User: How does this starting minibinder sit on its target, a winged helix-turn-helix domain-containing protein from Actinomycetota?

Target: MTDFLQDQLQAMAARLKELKPLHEEYLKLERAKAALEGLDTPAKRGPGRPRGSASSGSGNGRRRRRRQGGTRAQQALAAVRQQPGVSVRELSEKLGVKHPNYMYRVMNELEGDGAVKKEGRGYVAA

Starting binder: SRKRRLMRMLRRIMRVYAEEGATFEEAARVVKSIVAEKSPELERGFRKFMEDEERAEAFIEEYEEARKEGDKEQMLENLMDMLDIIDSQ

The predicted pose of the binder on its target:
Amino acid sequence: MTDFLQDQLQAMAARLKELKPLHEEYLKLERAKAALEGLDTPAKRGPGRPRGSASSGSGNGRRRRRRQGGTRAQQALAAVRQQPGVSVRELSEKLGVKHPNYMYRVMNELEGDGAVKKEGRGYVAA
Amino acid sequence: SRKRRLMRMLRRIMRVYAEEGATFEEAARVVKSIVAEKSPELERGFRKFMEDEERAEAFIEEYEEARKEGDKEQMLENLMDMLDIIDSQ
């Protein structure tokens, strides 16, 4: 016959297993909240953190390699013109884009600009 | 603008979540909660993003693969791309 105490320990272990992911999410949310508070109170960052990445000046010349989608957008538009109805998967393969989710963003921008439109599961030039 | 400020706030939250190794479900849940409370426009964008099941499944798959590999930069990039799409819907 199993020890009564052993049954209670098993029940506690099962409950802890259920609670662990909630506790981990709580910690992540707590960190996110702290990050938002730091946004509103710059002095809350430690000493010597007046980080001057913008110290290079105007910011008009600031470059984000992932955000230079103009080149990829031009390539995608040209590919759509060559093959009307091409899908995001096909575009990713044609352009050598390793991460299709990036291409979903590029196509969403082109559609918002009116350069393409979605037809079924693919795109055509507008 | 309030929408632009809200989007900046969401991007900072996503940076923390990617650094902490959050699942896509955890990240999407907090975005949904915030936009539902703060912005009907962004809430509609979130709903439209998730209603495109093929795109949503592709985002989940790519994000979770990056998470299994510990590729936090790719995780963050996927979350940023999701937010950009939501913002433009």

Model: It spans two patches. Binder helix 1 lies against target Ala32, Leu36 and Leu39, while charged residues on helices 1 and 2 pair with target Glu25, Lys28 and Arg31. Binder helices 4 and 5 cover target His99, Asn101, Tyr104, Arg105 and Asn108. All structures and outcomes here come from computation, not measurement.

User: Call the best design so far the incumbent, and build each variant on it. What does the binder swap p.Gln74Phe do?

Model: It is predicted to be tolerated, with no real gain, so the start remains the incumbent. On helix 5, phenylalanine trades a hydrogen bond to target His99 for packing against His99 and Asn101. Binder Glu62 also loses its hydrogen bonds to target Asn101, perhaps offsetting the added contact.

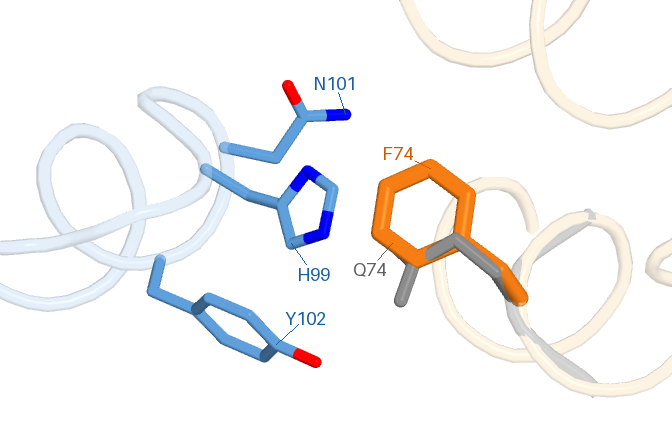
Binder p.Gln74Phe near target His99 and Asn101, with the old side chain gray, the new one orange and target residues blue. These views use one predicted model apiece and draw its polar contacts as dashes; the description keeps to bonds found in a majority of the models.

User: What about p.Asp81Asn?

Model: This variant far outperforms the start in silico and becomes the incumbent. The helix 5 aspartate forms a salt bridge with target Arg105, whereas asparagine hydrogen bonds to both Arg105 and Asn101. Its amide can donate as well as accept hydrogen bonds, which probably suits this pair. Binder Asn78 also comes to rest on target Asn101.

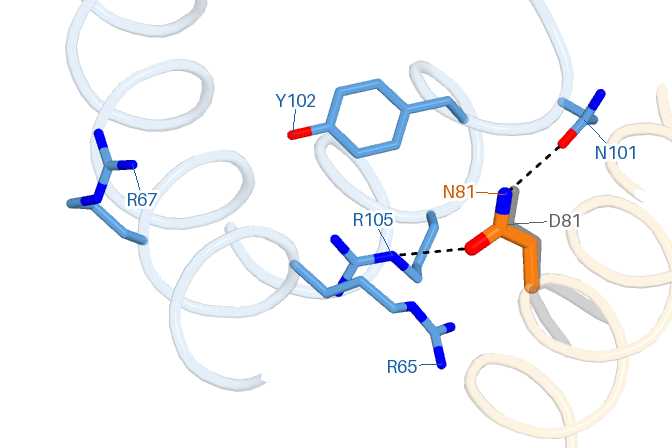
Binder p.Asp81Asn beside target Asn101, Tyr102 and Arg105.

User: And p.Ser88Leu?

Model: The modelled interaction gets weaker, so serine stays. At the end of helix 5, its hydroxyl hydrogen bonds to target Asn108, while leucine only grazes target Asn108 and Glu109. A greasy side chain seems a poor match for this polar edge.

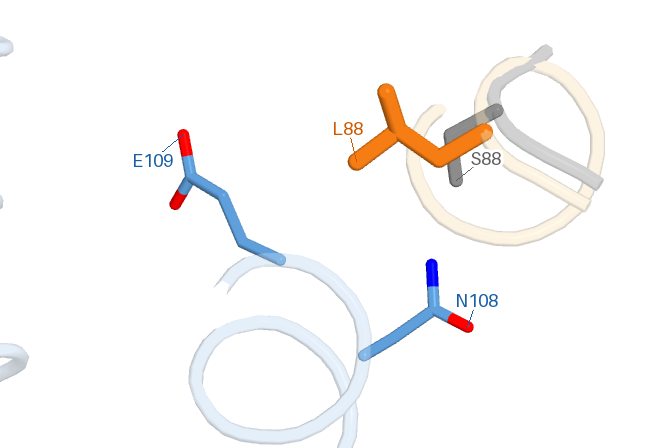
Binder p.Ser88Leu beside target Asn108 and Glu109.

User: How do p.Val30Ser and p.Asn81Gln fare together?

Model: They are predicted to be very damaging and are dropped. On helix 2, serine loses valine's light touch on target Leu29. Glutamine lies against target Tyr102 and Arg105 but lacks asparagine's hydrogen bonds. Its extra length may misplace the amide, though neither swap is isolated.

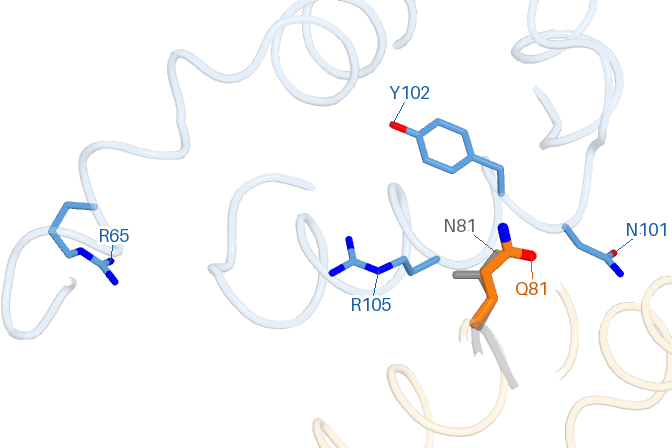
Binder p.Asn81Gln among target Asn101, Tyr102 and Arg105.

User: What happens with p.Glu54Tyr and p.Gln74Tyr?

Model: The variant underperforms in silico, and the incumbent stands. On helix 4, Tyr54 packs against and hydrogen bonds to target Arg121, which glutamate only brushes. Tyr74 keeps contact with target His99 but loses the hydrogen bond, and binder Glu62 loses its bonds to target Asn101. Those losses may outweigh the gains.

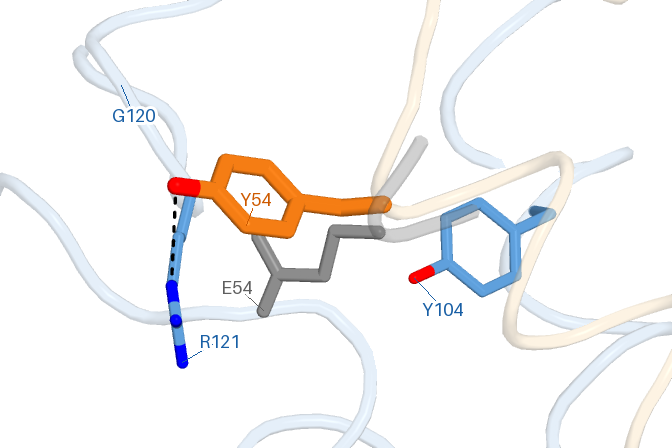
Binder p.Glu54Tyr near target Tyr104 and Arg121.

User: And p.Phe59Leu with p.Glu62Arg?

Model: The modelled interaction gets much weaker, so neither is kept. On the incumbent's helix 4, Phe59 rests on target Asn101 and Tyr104, and Glu62 hydrogen bonds to target Asn101. The variant cannot be placed reliably, so losing the ring and reversing the charge are only possible causes.

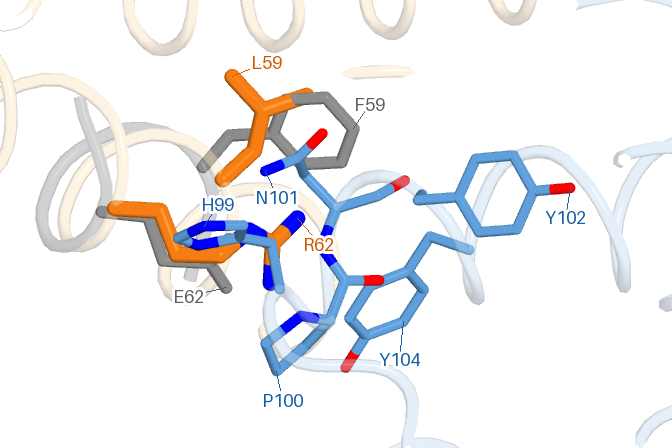
Binder p.Phe59Leu and p.Glu62Arg, overlaid on the earlier design's pose, near target His99, Asn101 and Tyr104.

User: What of p.Glu54Asp with p.Glu62Asp?

Model: The pair is predicted to be advantageous and joins the incumbent. Both acids shorten by one carbon. Asp54 turns a faint contact with target Arg121 into a salt bridge, while Asp62 keeps the hydrogen bonds to target Asn101 and packs against target His99 instead of Pro100. Binder Ala58 meets target Tyr104, and binder Glu61 pairs with target Arg89. Helix 4 may seat better, but neither swap can take sole credit.

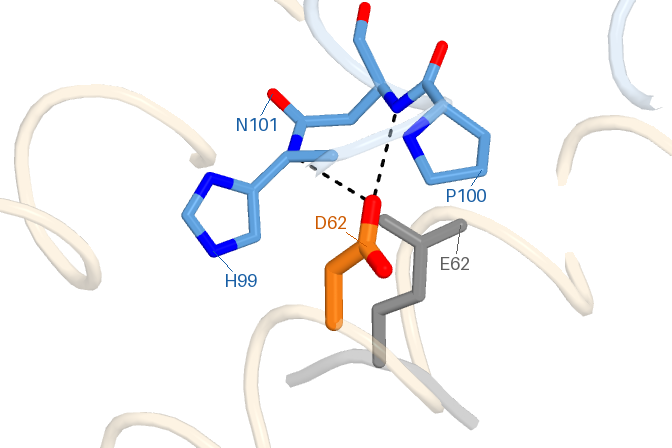
Binder p.Glu62Asp beside target His99, Pro100 and Asn101.

User: How about p.Met9Val and p.Asn81Asp?

Model: This variant underperforms badly in silico and is discarded. In the incumbent, Met9 on helix 1 skims target Leu36, and Asn81 hydrogen bonds to target Asn101. The new contacts are uncertain, but undoing the earlier gain at binder position 81 is the likelier cause.

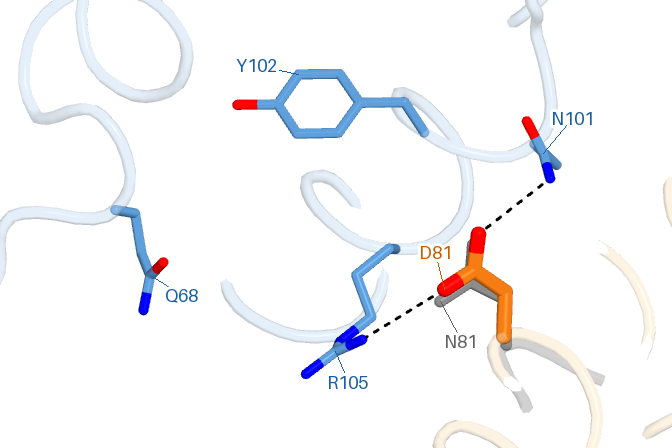
Binder p.Asn81Asp near target Asn101, Tyr102 and Arg105.

User: And p.Phe59Leu with p.Asp84Ile?

Model: Together they are predicted to be highly damaging, leaving the incumbent in place. They remove the ring that meets target Asn101 and Tyr104 and the helix 5 acid that pairs with target Arg105. No dependable arrangement emerges, and either loss could matter.

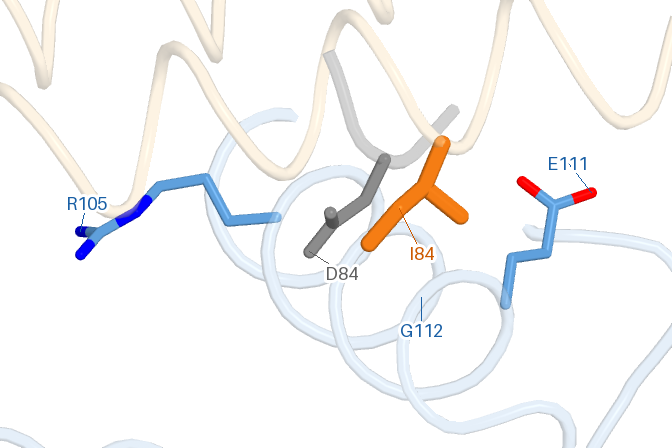
Binder p.Asp84Ile near target Arg105 and Glu111.

User: What do p.Asn81Asp and p.Ile85Leu do?

Model: The modelled interaction gets far weaker, and both are rejected. Asp81 forms a salt bridge with target Arg105, but hydrogen bonds from binder positions 81 and 62 to target Asn101 disappear. On helix 5, Ile85 touches target Tyr104, Arg105 and Asn108, whereas leucine reaches only Asn108. Both swaps plausibly contribute.

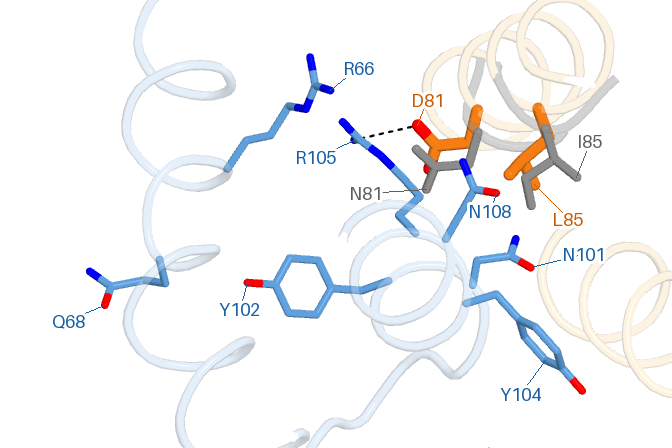
Binder p.Asn81Asp and p.Ile85Leu with target Asn101, Tyr104, Arg105 and Asn108.

User: What about p.Glu57Gln plus p.Asp62Gln?

Model: The variant underperforms by a wide margin in silico and is set aside. On helix 4, Gln57 loses a marginal contact with target Arg89. Gln62 still hydrogen bonds to target Asn101 and adds a bond to His99, but binder Asn81 and Gln74 lose theirs to those same residues. The longer, neutral side chain may disturb its neighbours, and the lost negative charges may also matter.

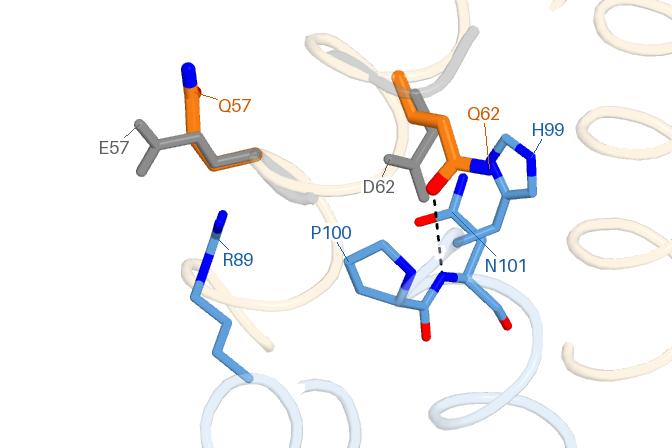
Binder p.Glu57Gln and p.Asp62Gln with target Arg89, His99 and Asn101.

User: And p.Glu77Leu?

Model: It is predicted to be tolerated, and the incumbent is unchanged. This helix 5 glutamate only skims target Asn101 and Tyr102, and leucine only skims Asn101, so the position appears peripheral.

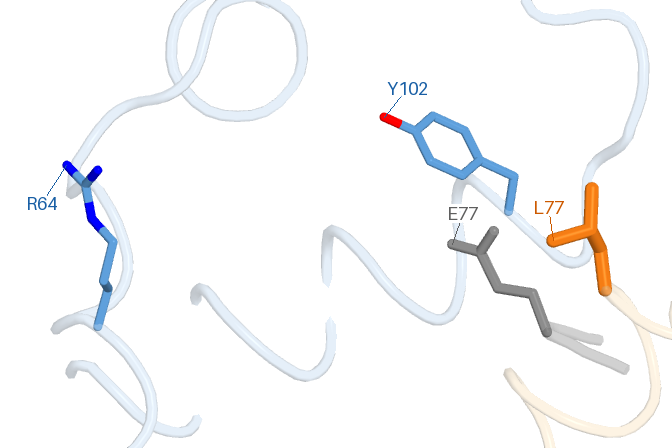
Binder p.Glu77Leu near target Arg64 and Tyr102.

User: What if p.Glu77Leu comes with p.Asn81Glu?

Model: The modelled interaction gets much weaker, so neither carries forward. Since Leu77 alone is tolerated, suspicion falls on Glu81. It replaces the amide bonded to target Asn101 with a longer acid, though the variant's placement is too uncertain to show new contacts.

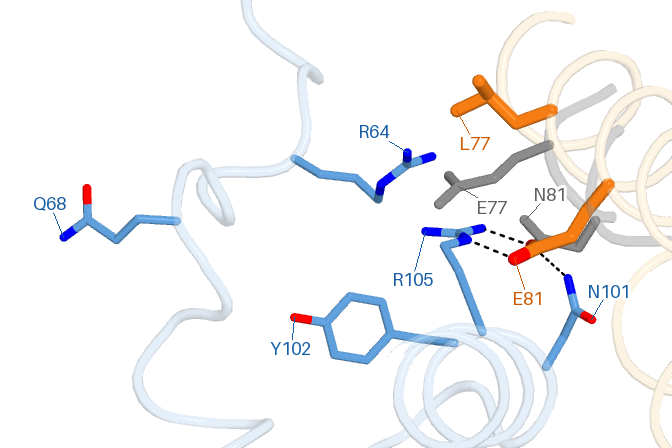
Binder p.Glu77Leu and p.Asn81Glu near target Asn101, Tyr102 and Arg105.

User: How does p.Tyr17Phe fare?

Model: It roughly ties in silico, so tyrosine stays. Either ring on helix 1 lies against target Lys28, and phenylalanine also meets target Leu29. The hydroxyl appears dispensable here.

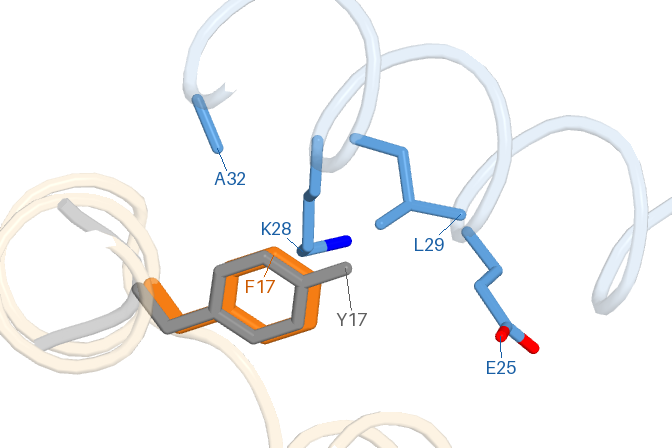
Binder p.Tyr17Phe beside target Lys28, Leu29 and Ala32.

User: And p.Arg12Lys with p.Ala58Ser?

Model: They are predicted to be damaging and are not adopted. Lysine on helix 1 touches target Leu36 and Leu39 as arginine does, and serine on helix 4 touches target Tyr104 as alanine does. The contacts do not explain the decline.

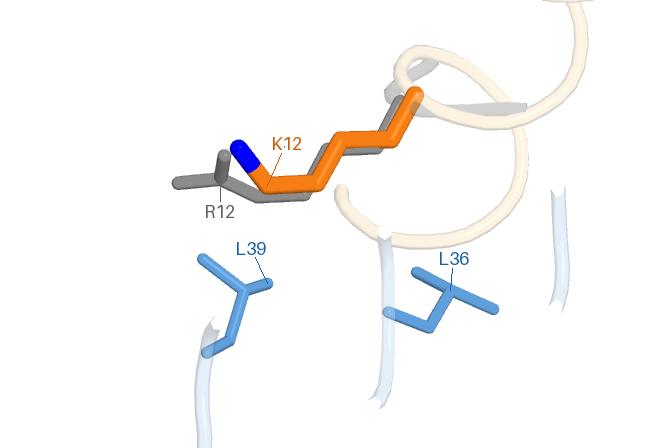
Binder p.Arg12Lys beside target Leu36 and Leu39.

User: What about p.Glu26Ala and p.Asn78Thr?

Model: The modelled interaction gets stronger, making this variant the incumbent. On helix 2, alanine gives up a salt bridge to target Lys28 and only brushes target Glu25. On helix 5, threonine keeps asparagine's packing against target Asn101 and adds a hydrogen bond, while binder Gln74 loses its bond to target His99. The new bond may help, but the two swaps' effects cannot be separated.

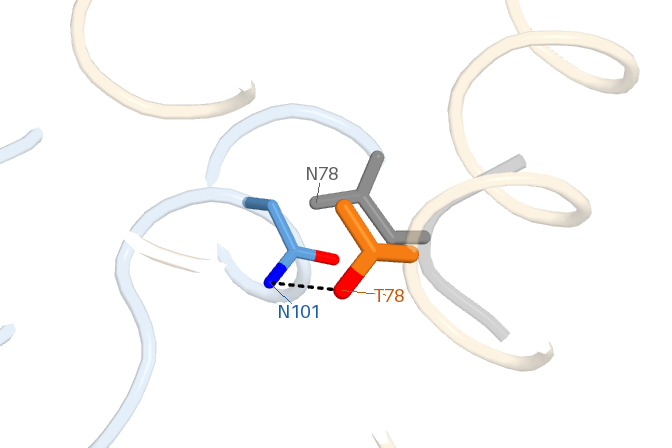
Binder p.Asn78Thr beside target Asn101.

User: And p.Val30His with p.Glu61Asp?

Model: This variant underperforms in silico and is dropped. Histidine loses valine's packing against target Leu29 and just grazes Leu36, while the shorter Asp61 loses the salt bridge to target Arg89. The binder shifts, and its Arg29 parts from target Glu25. New contacts from binder Glu20 and Thr23 apparently do not compensate.

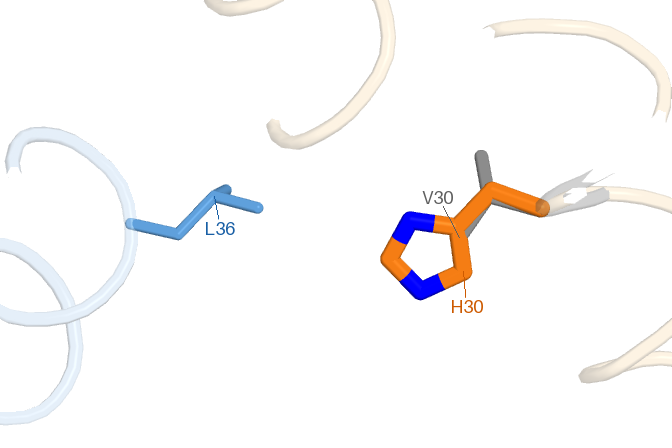
Binder p.Val30His near target Leu36, with the old binder overlaid on the new pose.

User: What comes of p.Ala26Ser and p.Arg55Phe?

Model: The modelled interaction gets weaker, so the incumbent holds. Serine gains a hydrogen bond to target Glu25 and contact with Leu29, and phenylalanine on helix 4 meets target Tyr104 as arginine does. However, the binder moves, separating its Arg29 from target Glu25 and its Ile85 from target Tyr104, which may explain the cost.

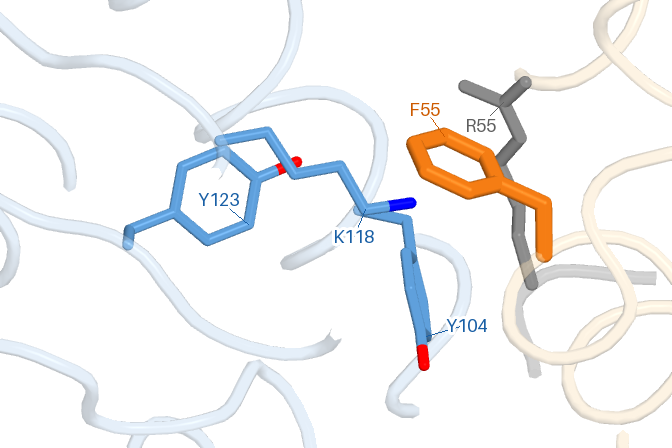
Binder p.Arg55Phe near target Tyr104, Lys118 and Tyr123, with the old binder overlaid on the new pose.

User: How about p.Glu61Gln with p.Asp84Asn?

Model: The pair is predicted to be tolerated but does not displace the incumbent. Gln61 reduces the salt bridge with target Arg89 to a light touch, and Asn84 only grazes target Arg105 and Asn108, where aspartate packs against Arg105. Neither charge seems essential.

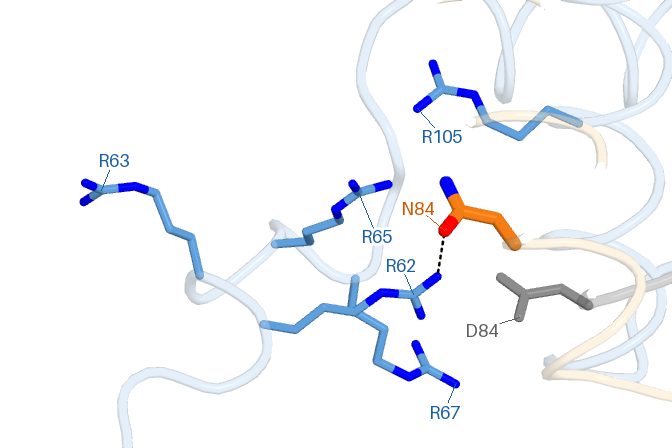
Binder p.Asp84Asn near target Arg65, Arg67 and Arg105.

User: Which design comes out best overall?

Model: The incumbent carrying p.Glu26Ala, p.Glu54Asp, p.Glu62Asp, p.Asn78Thr and p.Asp81Asn. It far outperforms the start in silico, and its interface is predicted with confidence.

Final binder: SRKRRLMRMLRRIMRVYAEEGATFEAAARVVKSIVAEKSPELERGFRKFMEDEDRAEAFIEDYEEARKEGDKEQMLETLMNMLDIIDSQ

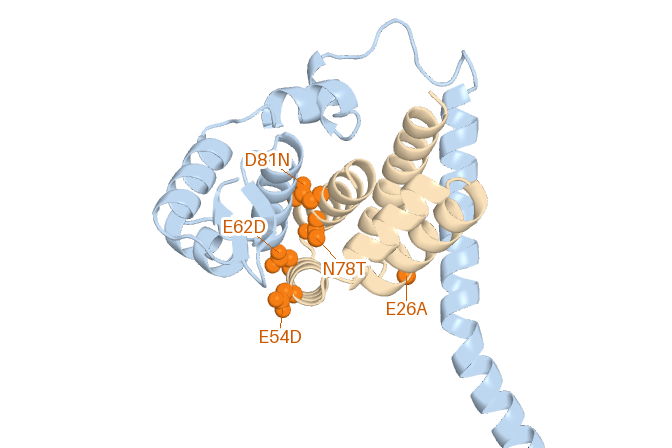
The whole final complex, with the target pale blue, the binder pale orange and side chains that differ from the start as orange spheres.

User: So what does this target want from a binder?

Model: The predictions favor short polar side chains around target Asn101. Binder Asn81, which links target Asn101 and Arg105, has the clearest support. Binder Asp62 and Thr78 complete that network, though each arrives alongside another swap.

Around it, the favored design keeps binder Phe59 and Ile85 against target Tyr104, the Ser88 hydroxyl on target Asn108, and Asp54 paired with target Arg121. At the other patch, it keeps a ring at binder position 17 on target Lys28, binder Val30 on target Leu29, and binder Arg29 paired with target Glu25. Binder positions 61, 74, 77 and 84 allow some variation.

The predictions argue against an acid at binder position 81 and leucine at 88. With less certainty, because the swaps come in pairs, they also disfavor glutamine at 81, glutamine or arginine at 62, and leucine at 59 or 85. A new local contact is not expected to help if it unsettles the bonds around it.